# Substitutions in a Minibinder Against a Tautomerase Family Protein

The target was a tautomerase family protein from *Parvibium lacunae*; the chain studied may be a single domain of it. Tautomerase family members are typically small enzymes. The binder was a minibinder of 88 residues. Every structure and every outcome described here was computed; no binding was measured in the laboratory.

Target sequence: MMMALVRVDFHESRPPDFQEKIGEIITQVMREVLKVPDAENYVIAEAHSHTAVCHQPGVLDDAQRAQIVFIQITLNQGRTTDLKQAFYAELKQRMQEQLGVSTSAIYINLVEVDRANWAFA

Starting binder sequence: RNYEKSIESVLELAEAGKGPEFGETYRRDVFEYGIELLEAALRDGFGTEKFKEVAKKVLEVFKEIAEKNPSLKDLYERYEKLVKKLLS

Modelled complex:
Amino acid sequence: MMMALVRVDFHESRPPDFQEKIGEIITQVMREVLKVPDAENYVIAEAHSHTAVCHQPGVLDDAQRAQIVFIQITLNQGRTTDLKQAFYAELKQRMQEQLGVSTSAIYINLVEVDRANWAFA
Amino acid sequence: RNYEKSIESVLELAEAGKGPEFGETYRRDVFEYGIELLEAALRDGFGTEKFKEVAKKVLEVFKEIAEKNPSLKDLYERYEKLVKKLLS
Repeated sequence: MMMALVRVDFHESRPPDFQEKIGEIITQVMREVLKVPDAENYVIAEAHSHTAVCHQPGVLDDAQRAQIVFIQITLNQGRTTDLKQAFYAELKQRMQEQLGVSTSAIYINLVEVDRANWAFA
Repeated sequence: RNYEKSIESVLELAEAGKGPEFGETYRRDVFEYGIELLEAALRDGFGTEKFKEVAKKVLEVFKEIAEKNPSLKDLYERYEKLVKKLLS
């Protein structure tokens, strides 16, 4: 397996179809730029209540907290920095164009792991 | 386990691994995935015509990669032996 695991976490005020649409966009960009086959890609997208986003007082106002989209992707090592930068740029662009998400509200974290760190049934 | 979808994934991953955007660790991981998959398929007695077809395509891509990456020659030869066993 050369699996990718994706967590997408966002505020419940996002439109009702946001969960499905963002999952589709992430999957598409990961296939096109990172070359992750759909069959190796697992995405969990979840809306959270306002109180679920915990941070230090005064760091984010309520509007900023409502807009944040967190994307954490665990995948195998071996991609160049340039490829990863192209991925961040393309994903942010499509999220803005197709979903109206401000690029300043998008947080992307790639967690690169050794293939040995995966266990599957 | 979906062997046919998995071998199709190996082919896609191998094709991507020809590019300069992917390093030796990535290519090694793809070869190891292909080897493990064929080993599992042989142990389970799995070998549809589609699976065999894609396994042969993967072999061709692995050959191309190994010609440019000598450190992968041993893994290529292991995969080749498994394909021959699958087709016999």

The site on the target combined an exposed N-terminus (M1, M2), a stretch running from L34 through K35, V36, P37 and A39 to E40, a second stretch from N76 to T80 with L83 nearby, and R115. It therefore offered greasy surface at M1, M2, P37 and L83, a negative charge at E40, and positive charges at K35, R79 and R115. The starting binder met it with two helices and the loop between them. S9, E12, L13 and A16 of helix 1 lay against the P37 region. In the loop, E21 and G23 made backbone-to-backbone hydrogen bonds with target T80 and G78. In helix 2, Y26, D29, V30 and Y33 covered M2, and E36 formed a salt bridge with R115. This design was the first current lead.

## 1. S9→Y with L13→I

Against the current lead, the paired substitutions S9→Y and L13→I were predicted to lose on binding, and the lead was kept. Both residues sat on helix 1. S9 had touched target P37 and E40 and hydrogen-bonded to E40, while L13 had rested on M2 and P37. Neither replacement could be placed reliably by the model. Y9 was much bulkier than serine, which may have been part of the problem, but the pair was not separated.

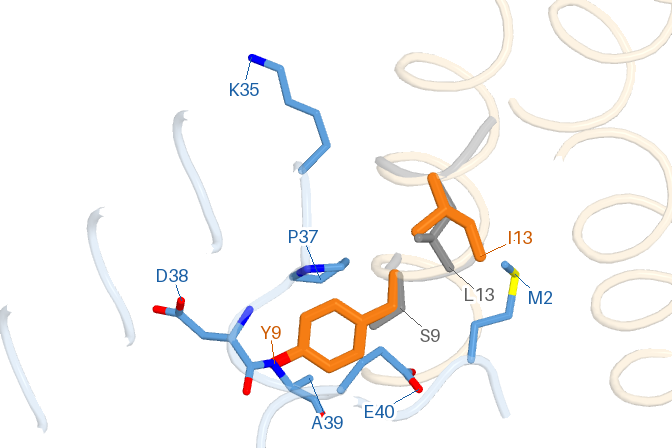
Close-up of S9→Y and L13→I laid onto the earlier design's pose, with the old side chains gray, the new ones orange and target residues including M2, P37 and E40 blue. The close-ups each come from a single predicted structure, whose polar contacts are dashed; some don't hold up in repeat predictions, and the text doesn't count them.

## 2. Y26→F

The mutant bearing Y26→F was predicted to stick to the target better than the current lead, and it became the new lead. At this helix 2 position, tyrosine had packed against target M2 and G78 without a recorded hydrogen bond. Phenylalanine kept both contacts. The likely gain was the removal of a hydroxyl that had no evident partner on the target.

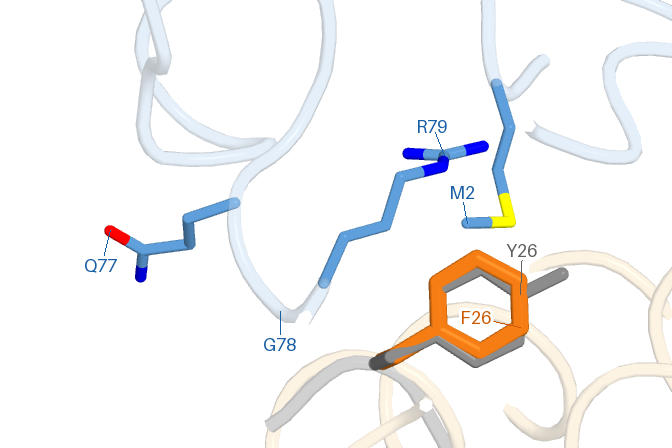
Close-up of Y26→F beside target M2, Q77, G78 and R79.

## 3. S9→G

Judged against the current lead, S9→G was predicted to confer greatly diminished binding, and it was not carried forward. The serine on helix 1 had contacted target P37 and E40 and hydrogen-bonded to E40. Glycine had no side chain with which to do either, which probably contributed to the loss. The model gave no trustworthy position for G9.

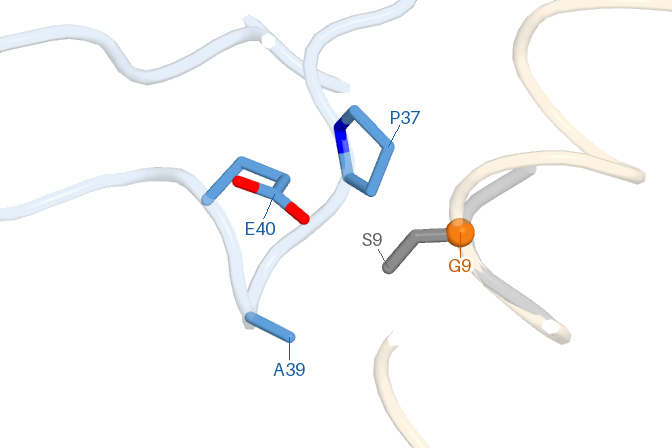
Close-up of S9→G beside target P37, A39 and E40.

## 4. T25→S

Against the current lead, T25→S was predicted to tie on binding, so the lead stood. T25, at the start of helix 2, had packed on target Q77. The smaller S25 made only marginal contact with Q77 and G78. The even result suggested that T25's contact had contributed little.

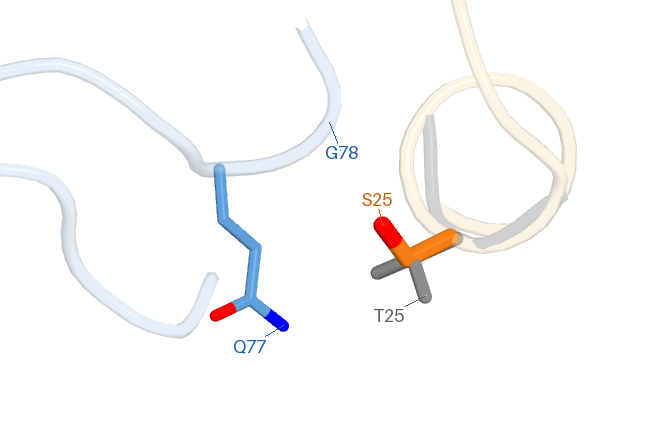
Close-up of T25→S beside target Q77 and G78.

## 5. S9→N with F22→L

The mutant bearing S9→N and F22→L was predicted to stick to the target far worse than the current lead, which was retained. S9 had served target P37 and E40 from helix 1; F22, in the loop, had lain against K35, R79 and L83. No dependable contacts were modelled for either replacement. Leucine lacked the aromatic ring of F22, and asparagine was larger than serine, but the loss could not be assigned to one or the other.

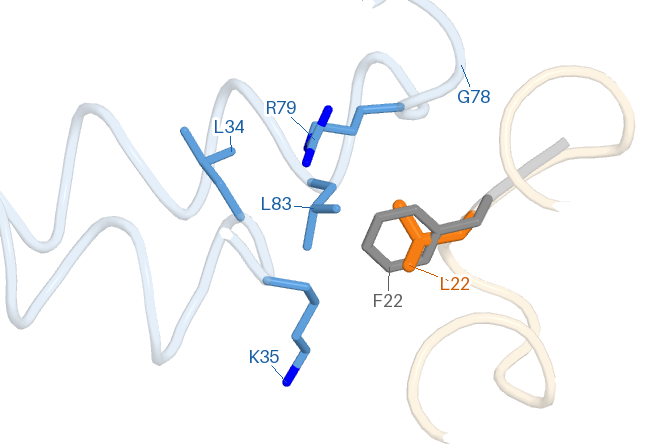
Close-up of F22→L beside target L34, K35, G78, R79 and L83.

## 6. E12→S

Judged against the current lead, E12→S was predicted to confer no real change in binding, and the lead was unchanged. E12 had packed on target P37 from helix 1, and the shorter S12 only grazed it. Since P37 was uncharged, the glutamate's charge probably had little to do there.

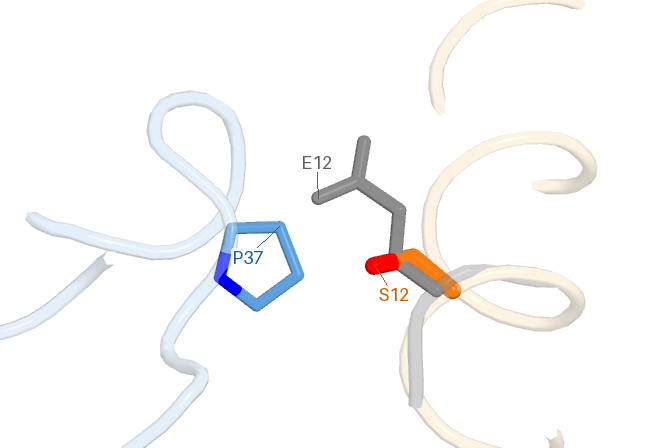
Close-up of E12→S beside target P37.

## 7. F22→M

Against the current lead, F22→M was predicted to tie on binding, and it was not adopted. Methionine in the loop preserved all the phenylalanine's contacts, with target K35, R79 and L83. Its long, greasy side chain was apparently an adequate stand-in for the ring.

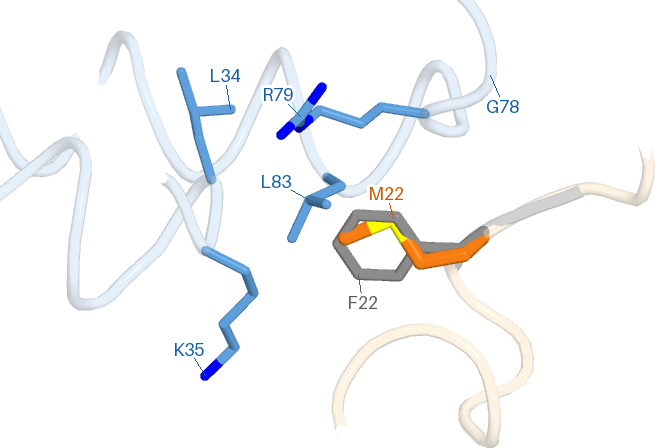
Close-up of F22→M beside target L34, K35, G78, R79 and L83.

## 8. G23→A with E32→H

The mutant bearing G23→A and E32→H was predicted to stick to the target worse than the current lead, which stayed in place. In the loop, A23 kept the backbone hydrogen bond with target G78 and added packing on it. On helix 2, E32 had formed a salt bridge with R115, whereas H32 merely packed there. Losing that negative charge was a plausible cost, though the pair was untested separately. Elsewhere, S9 lost its contacts with E40 and E12 its contact with P37, while D29 gained a hydrogen bond to N76 and E36 one to the backbone of M1.

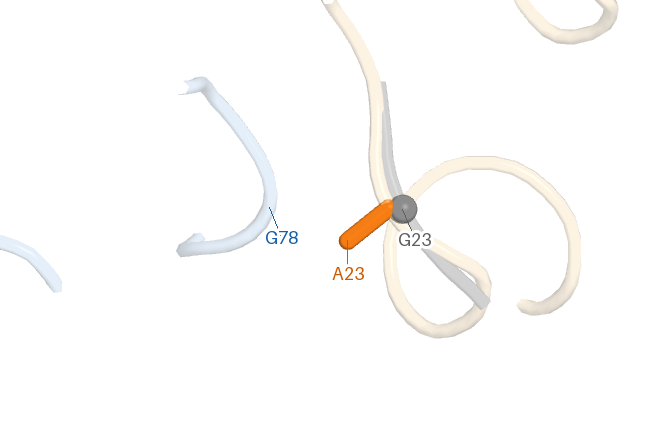
Close-up of G23→A beside target G78.

## 9. T25→W with Y33→L

Judged against the current lead, T25→W and Y33→L together were predicted to confer greatly diminished binding, and the lead was kept. Both lay on helix 2. T25 had touched target Q77; Y33 had packed on M1, M2 and E40 and hydrogen-bonded to E40. The modelled pose was too uncertain to show what replaced those contacts. Leucine offered neither a ring nor a hydrogen-bonding group, but the bulky W25 may have contributed as well.

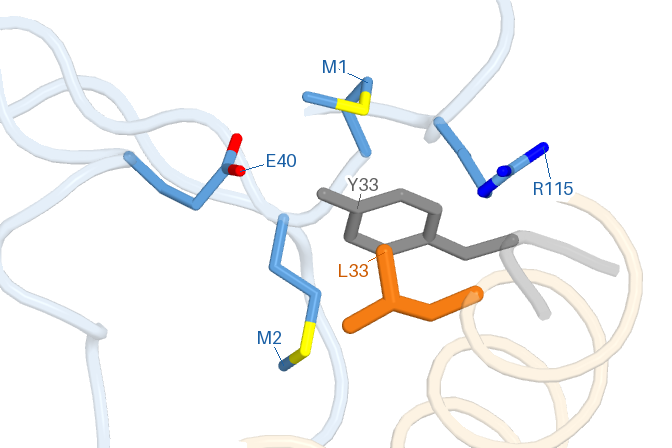
Close-up of Y33→L beside target M1, M2, E40 and R115.

## 10. E21→L

Against the current lead, E21→L was predicted to lose heavily on binding, and it was dropped. In the loop, E21 had paired backbone to backbone with target T80 and packed on L83. No reliable arrangement was found for L21. Greasy leucine might have been expected to suit L83, so the recorded contacts did not explain the size of the loss.

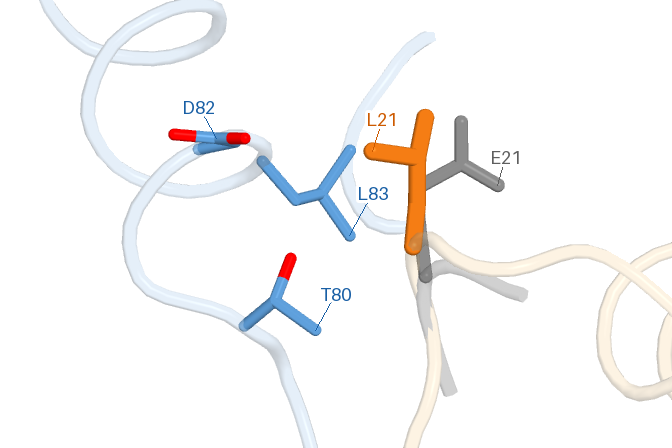
Close-up of E21→L beside target T80, D82 and L83.

## 11. S9→P

The mutant bearing S9→P was predicted to stick to the target far worse than the current lead, which was retained. Proline could not supply the serine's hydroxyl near target E40, and it tends to disrupt helices, a likely handicap within helix 1. The model did not place P9 with any assurance.

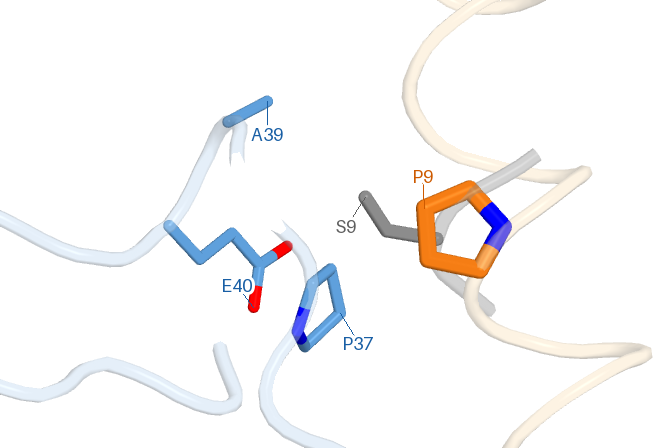
Close-up of S9→P beside target P37, A39 and E40.

## 12. D29→W with V30→M

Judged against the current lead, D29→W and V30→M were predicted to confer greatly diminished binding, and the lead did not change. On helix 2, D29 had lain against target M2 and R115, and V30 against M2. The replacements had no well-defined pose. W29 was far larger than aspartate and lacked the negative charge that suited R115, a probable factor, although V30→M was never tested alone.

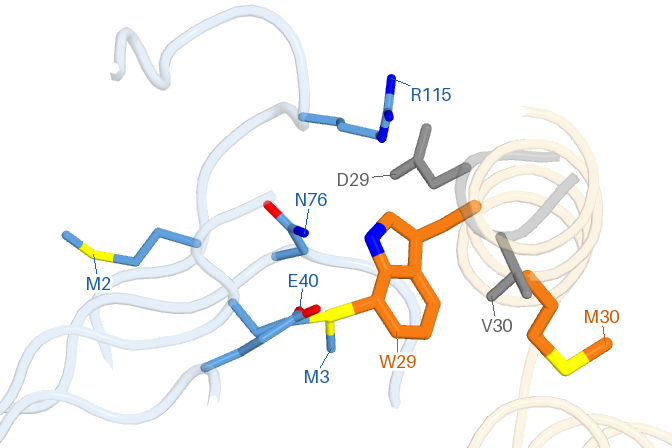
Close-up of D29→W and V30→M beside target M2, M3, E40, N76 and R115.

## 13. Y33→H

Against the current lead, Y33→H was predicted to lose heavily on binding, and it was set aside. Y33 had packed on target M1, M2 and E40 and hydrogen-bonded to E40. Histidine had a smaller, more polar ring, probably a poorer match for the two methionines. Its own contacts could not be modelled with confidence.

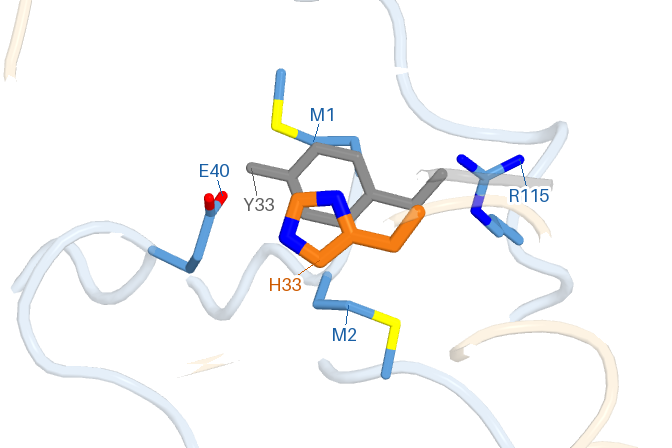
Close-up of Y33→H beside target M1, M2, E40 and R115.

## 14. E21→I with E36→L

The mutant bearing E21→I and E36→L was predicted to stick to the target far worse than the current lead, which held. E21 had engaged target T80 and L83 from the loop, and E36 had formed a salt bridge with R115 from helix 2. Uncharged L36 could not form that bridge, a likely part of the loss. The uncertain pose left the share of each substitution open.

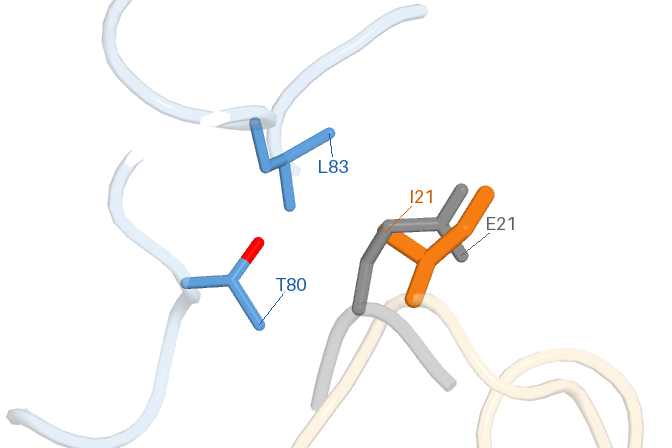
Close-up of E21→I beside target T80 and L83.

## 15. L13→Y with G23→H

Judged against the current lead, L13→Y and G23→H were predicted to confer improved binding, and the mutant became the new lead. On helix 1, Y13 kept the leucine's contacts with target M2 and P37, reached E40, and hydrogen-bonded to the backbone of M2. In the loop, H23 retained the backbone pairing with G78 and packed on G78 and T80. Both side chains thus added contacts, which probably helped, but their contributions were not isolated.

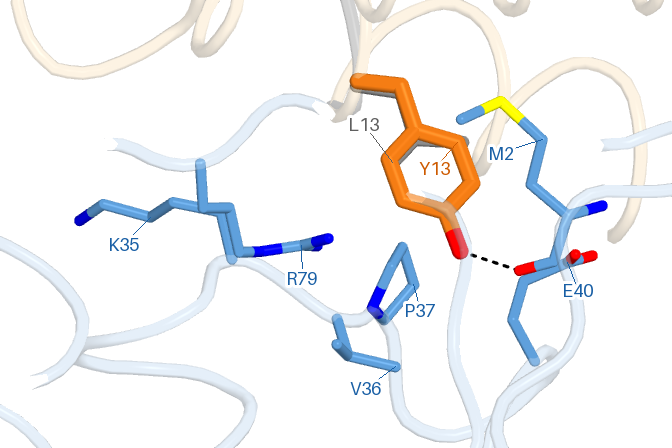
Close-up of L13→Y beside target M2, K35, V36, P37, E40 and R79.

## 16. E21→D

Against the current lead, E21→D was predicted to tie on binding, and the lead was kept. D21 preserved the backbone-to-backbone pairing with target T80 and the packing on L83, losing only a further hydrogen bond from the binder's backbone to T80. Aspartate kept the acidic character on a shorter side chain, which seemed to be tolerated.

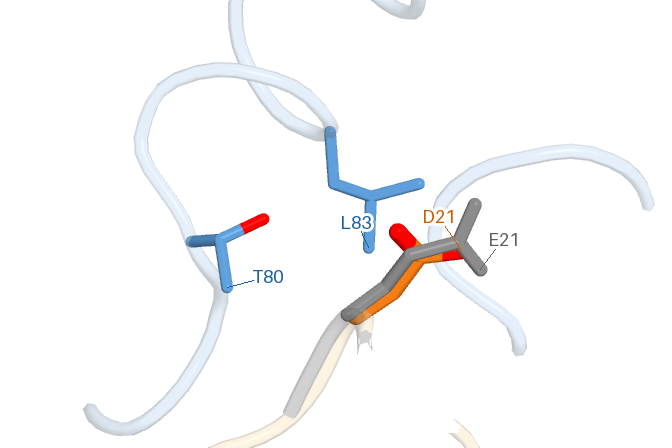
Close-up of E21→D beside target T80 and L83.

## 17. E32→L with Y33→N

The mutant bearing E32→L and Y33→N was predicted to stick to the target worse than the current lead, and it was not carried forward. L32 packed more firmly on target R115 than E32 had. N33 still touched M1 and M2 and hydrogen-bonded to the backbone of M1, but it lost the tyrosine's contacts with E40. Loss of the aromatic ring at position 33 was a plausible cause, with E32→L a possible contributor.

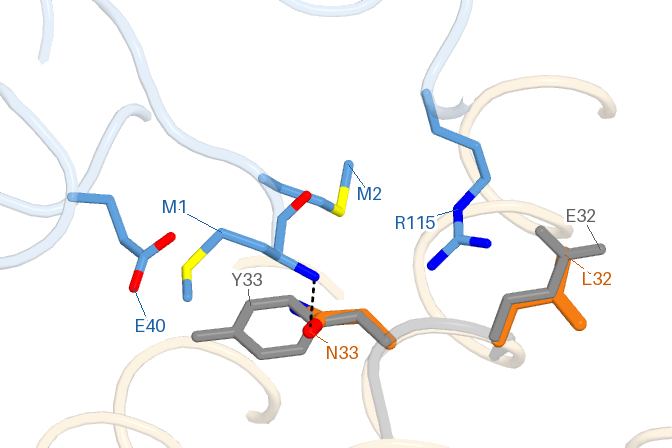
Close-up of Y33→N and E32→L beside target M1, M2, E40 and R115.

## 18. F26→W

Judged against the current lead, F26→W was predicted to confer greatly diminished binding, and the lead survived. W26 kept F26's contacts with target M2 and G78 and added R79. Elsewhere, Y13 gained a hydrogen bond to E40, and E32 a salt bridge with R115. These contacts did not explain the loss; tryptophan's extra bulk may have carried a cost they did not show.

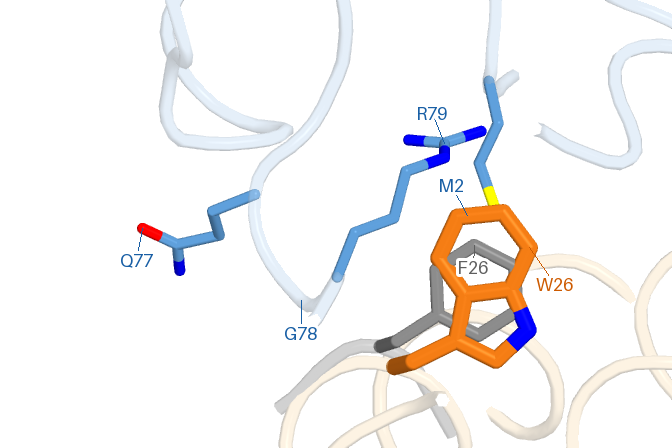
Close-up of F26→W beside target M2, Q77, G78 and R79.

## 19. S6→R with Y33→F

Against the current lead, S6→R and Y33→F were predicted to win on binding, and the mutant became the new lead. On helix 1, S6 had made no steady contact, whereas R6 formed a salt bridge with target E40. On helix 2, F33 kept the tyrosine's packing on M1, M2 and E40 but gave up its hydrogen bond to E40. E36 also gained a hydrogen bond to the backbone of M1. The new pairing of opposite charges probably helped, though the two substitutions were not tested apart.

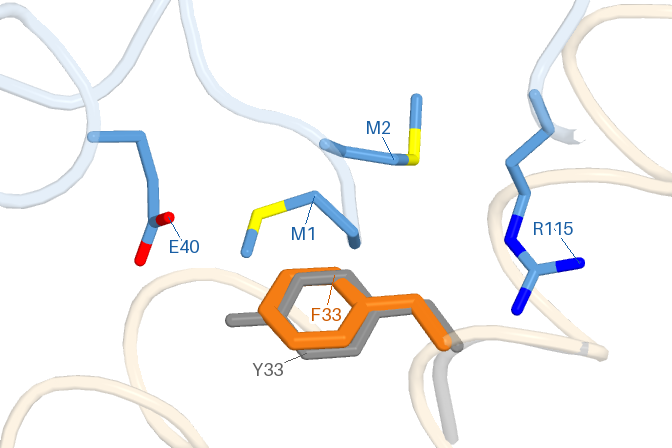
Close-up of Y33→F beside target M1, M2, E40 and R115.

## The final design

This last lead was the best design overall, and its predicted binding was far better than that of the starting binder. It carried S6→R, L13→Y, G23→H, Y26→F and Y33→F, and its interface was modelled with confidence.

Final binder sequence: RNYEKRIESVLEYAEAGKGPEFHETFRRDVFEFGIELLEAALRDGFGTEKFKEVAKKVLEVFKEIAEKNPSLKDLYERYEKLVKKLLS

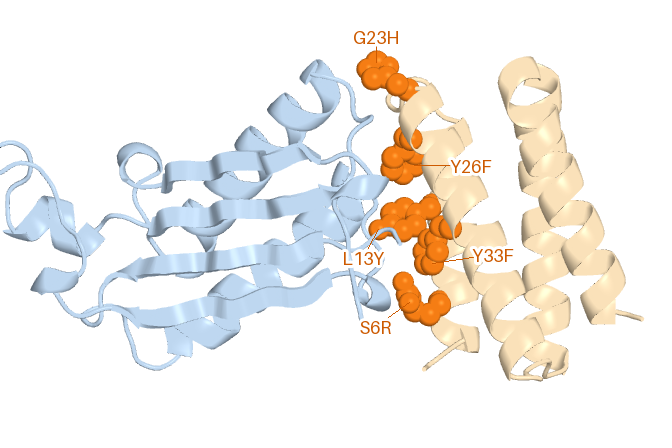
The whole final complex, with the target pale blue, the binder pale orange and the side chains that differ from the start shown as orange spheres.

## What this target wants from a binder

The predictions favored flat, mostly greasy side chains over target M1 and M2. Position 26 was the clearest case: phenylalanine surpassed tyrosine, and tryptophan was much worse. Position 33 appeared to need a phenyl-type ring, since histidine alone failed badly and leucine and asparagine lost in pairs; phenylalanine was accepted there alongside S6→R. Tyrosine at position 13 looked promising next to M2, P37 and E40, but it was tested only with G23→H.

Charge was best matched to the target. An arginine at position 6 suited E40, with the caveat that it arrived with Y33→F. Acidic D29 and E36 faced R115, and the mutants that removed them lost heavily, though always in pairs. Position 9 was best left as serine: glycine and proline each failed alone, and tyrosine and asparagine lost in combination.

In the loop, the backbone pairing with G78 and T80 deserved protection. Position 21 accepted aspartate in place of glutamate but not leucine, and position 22 accepted methionine in place of phenylalanine. Positions 12 and 25 tolerated serine, so they offered little to gain from trimming. The main things to avoid were greasy replacements for the acids, a helix-breaking proline at position 9, and the assumption that more contacts mean better binding, which F26→W contradicted in these predictions.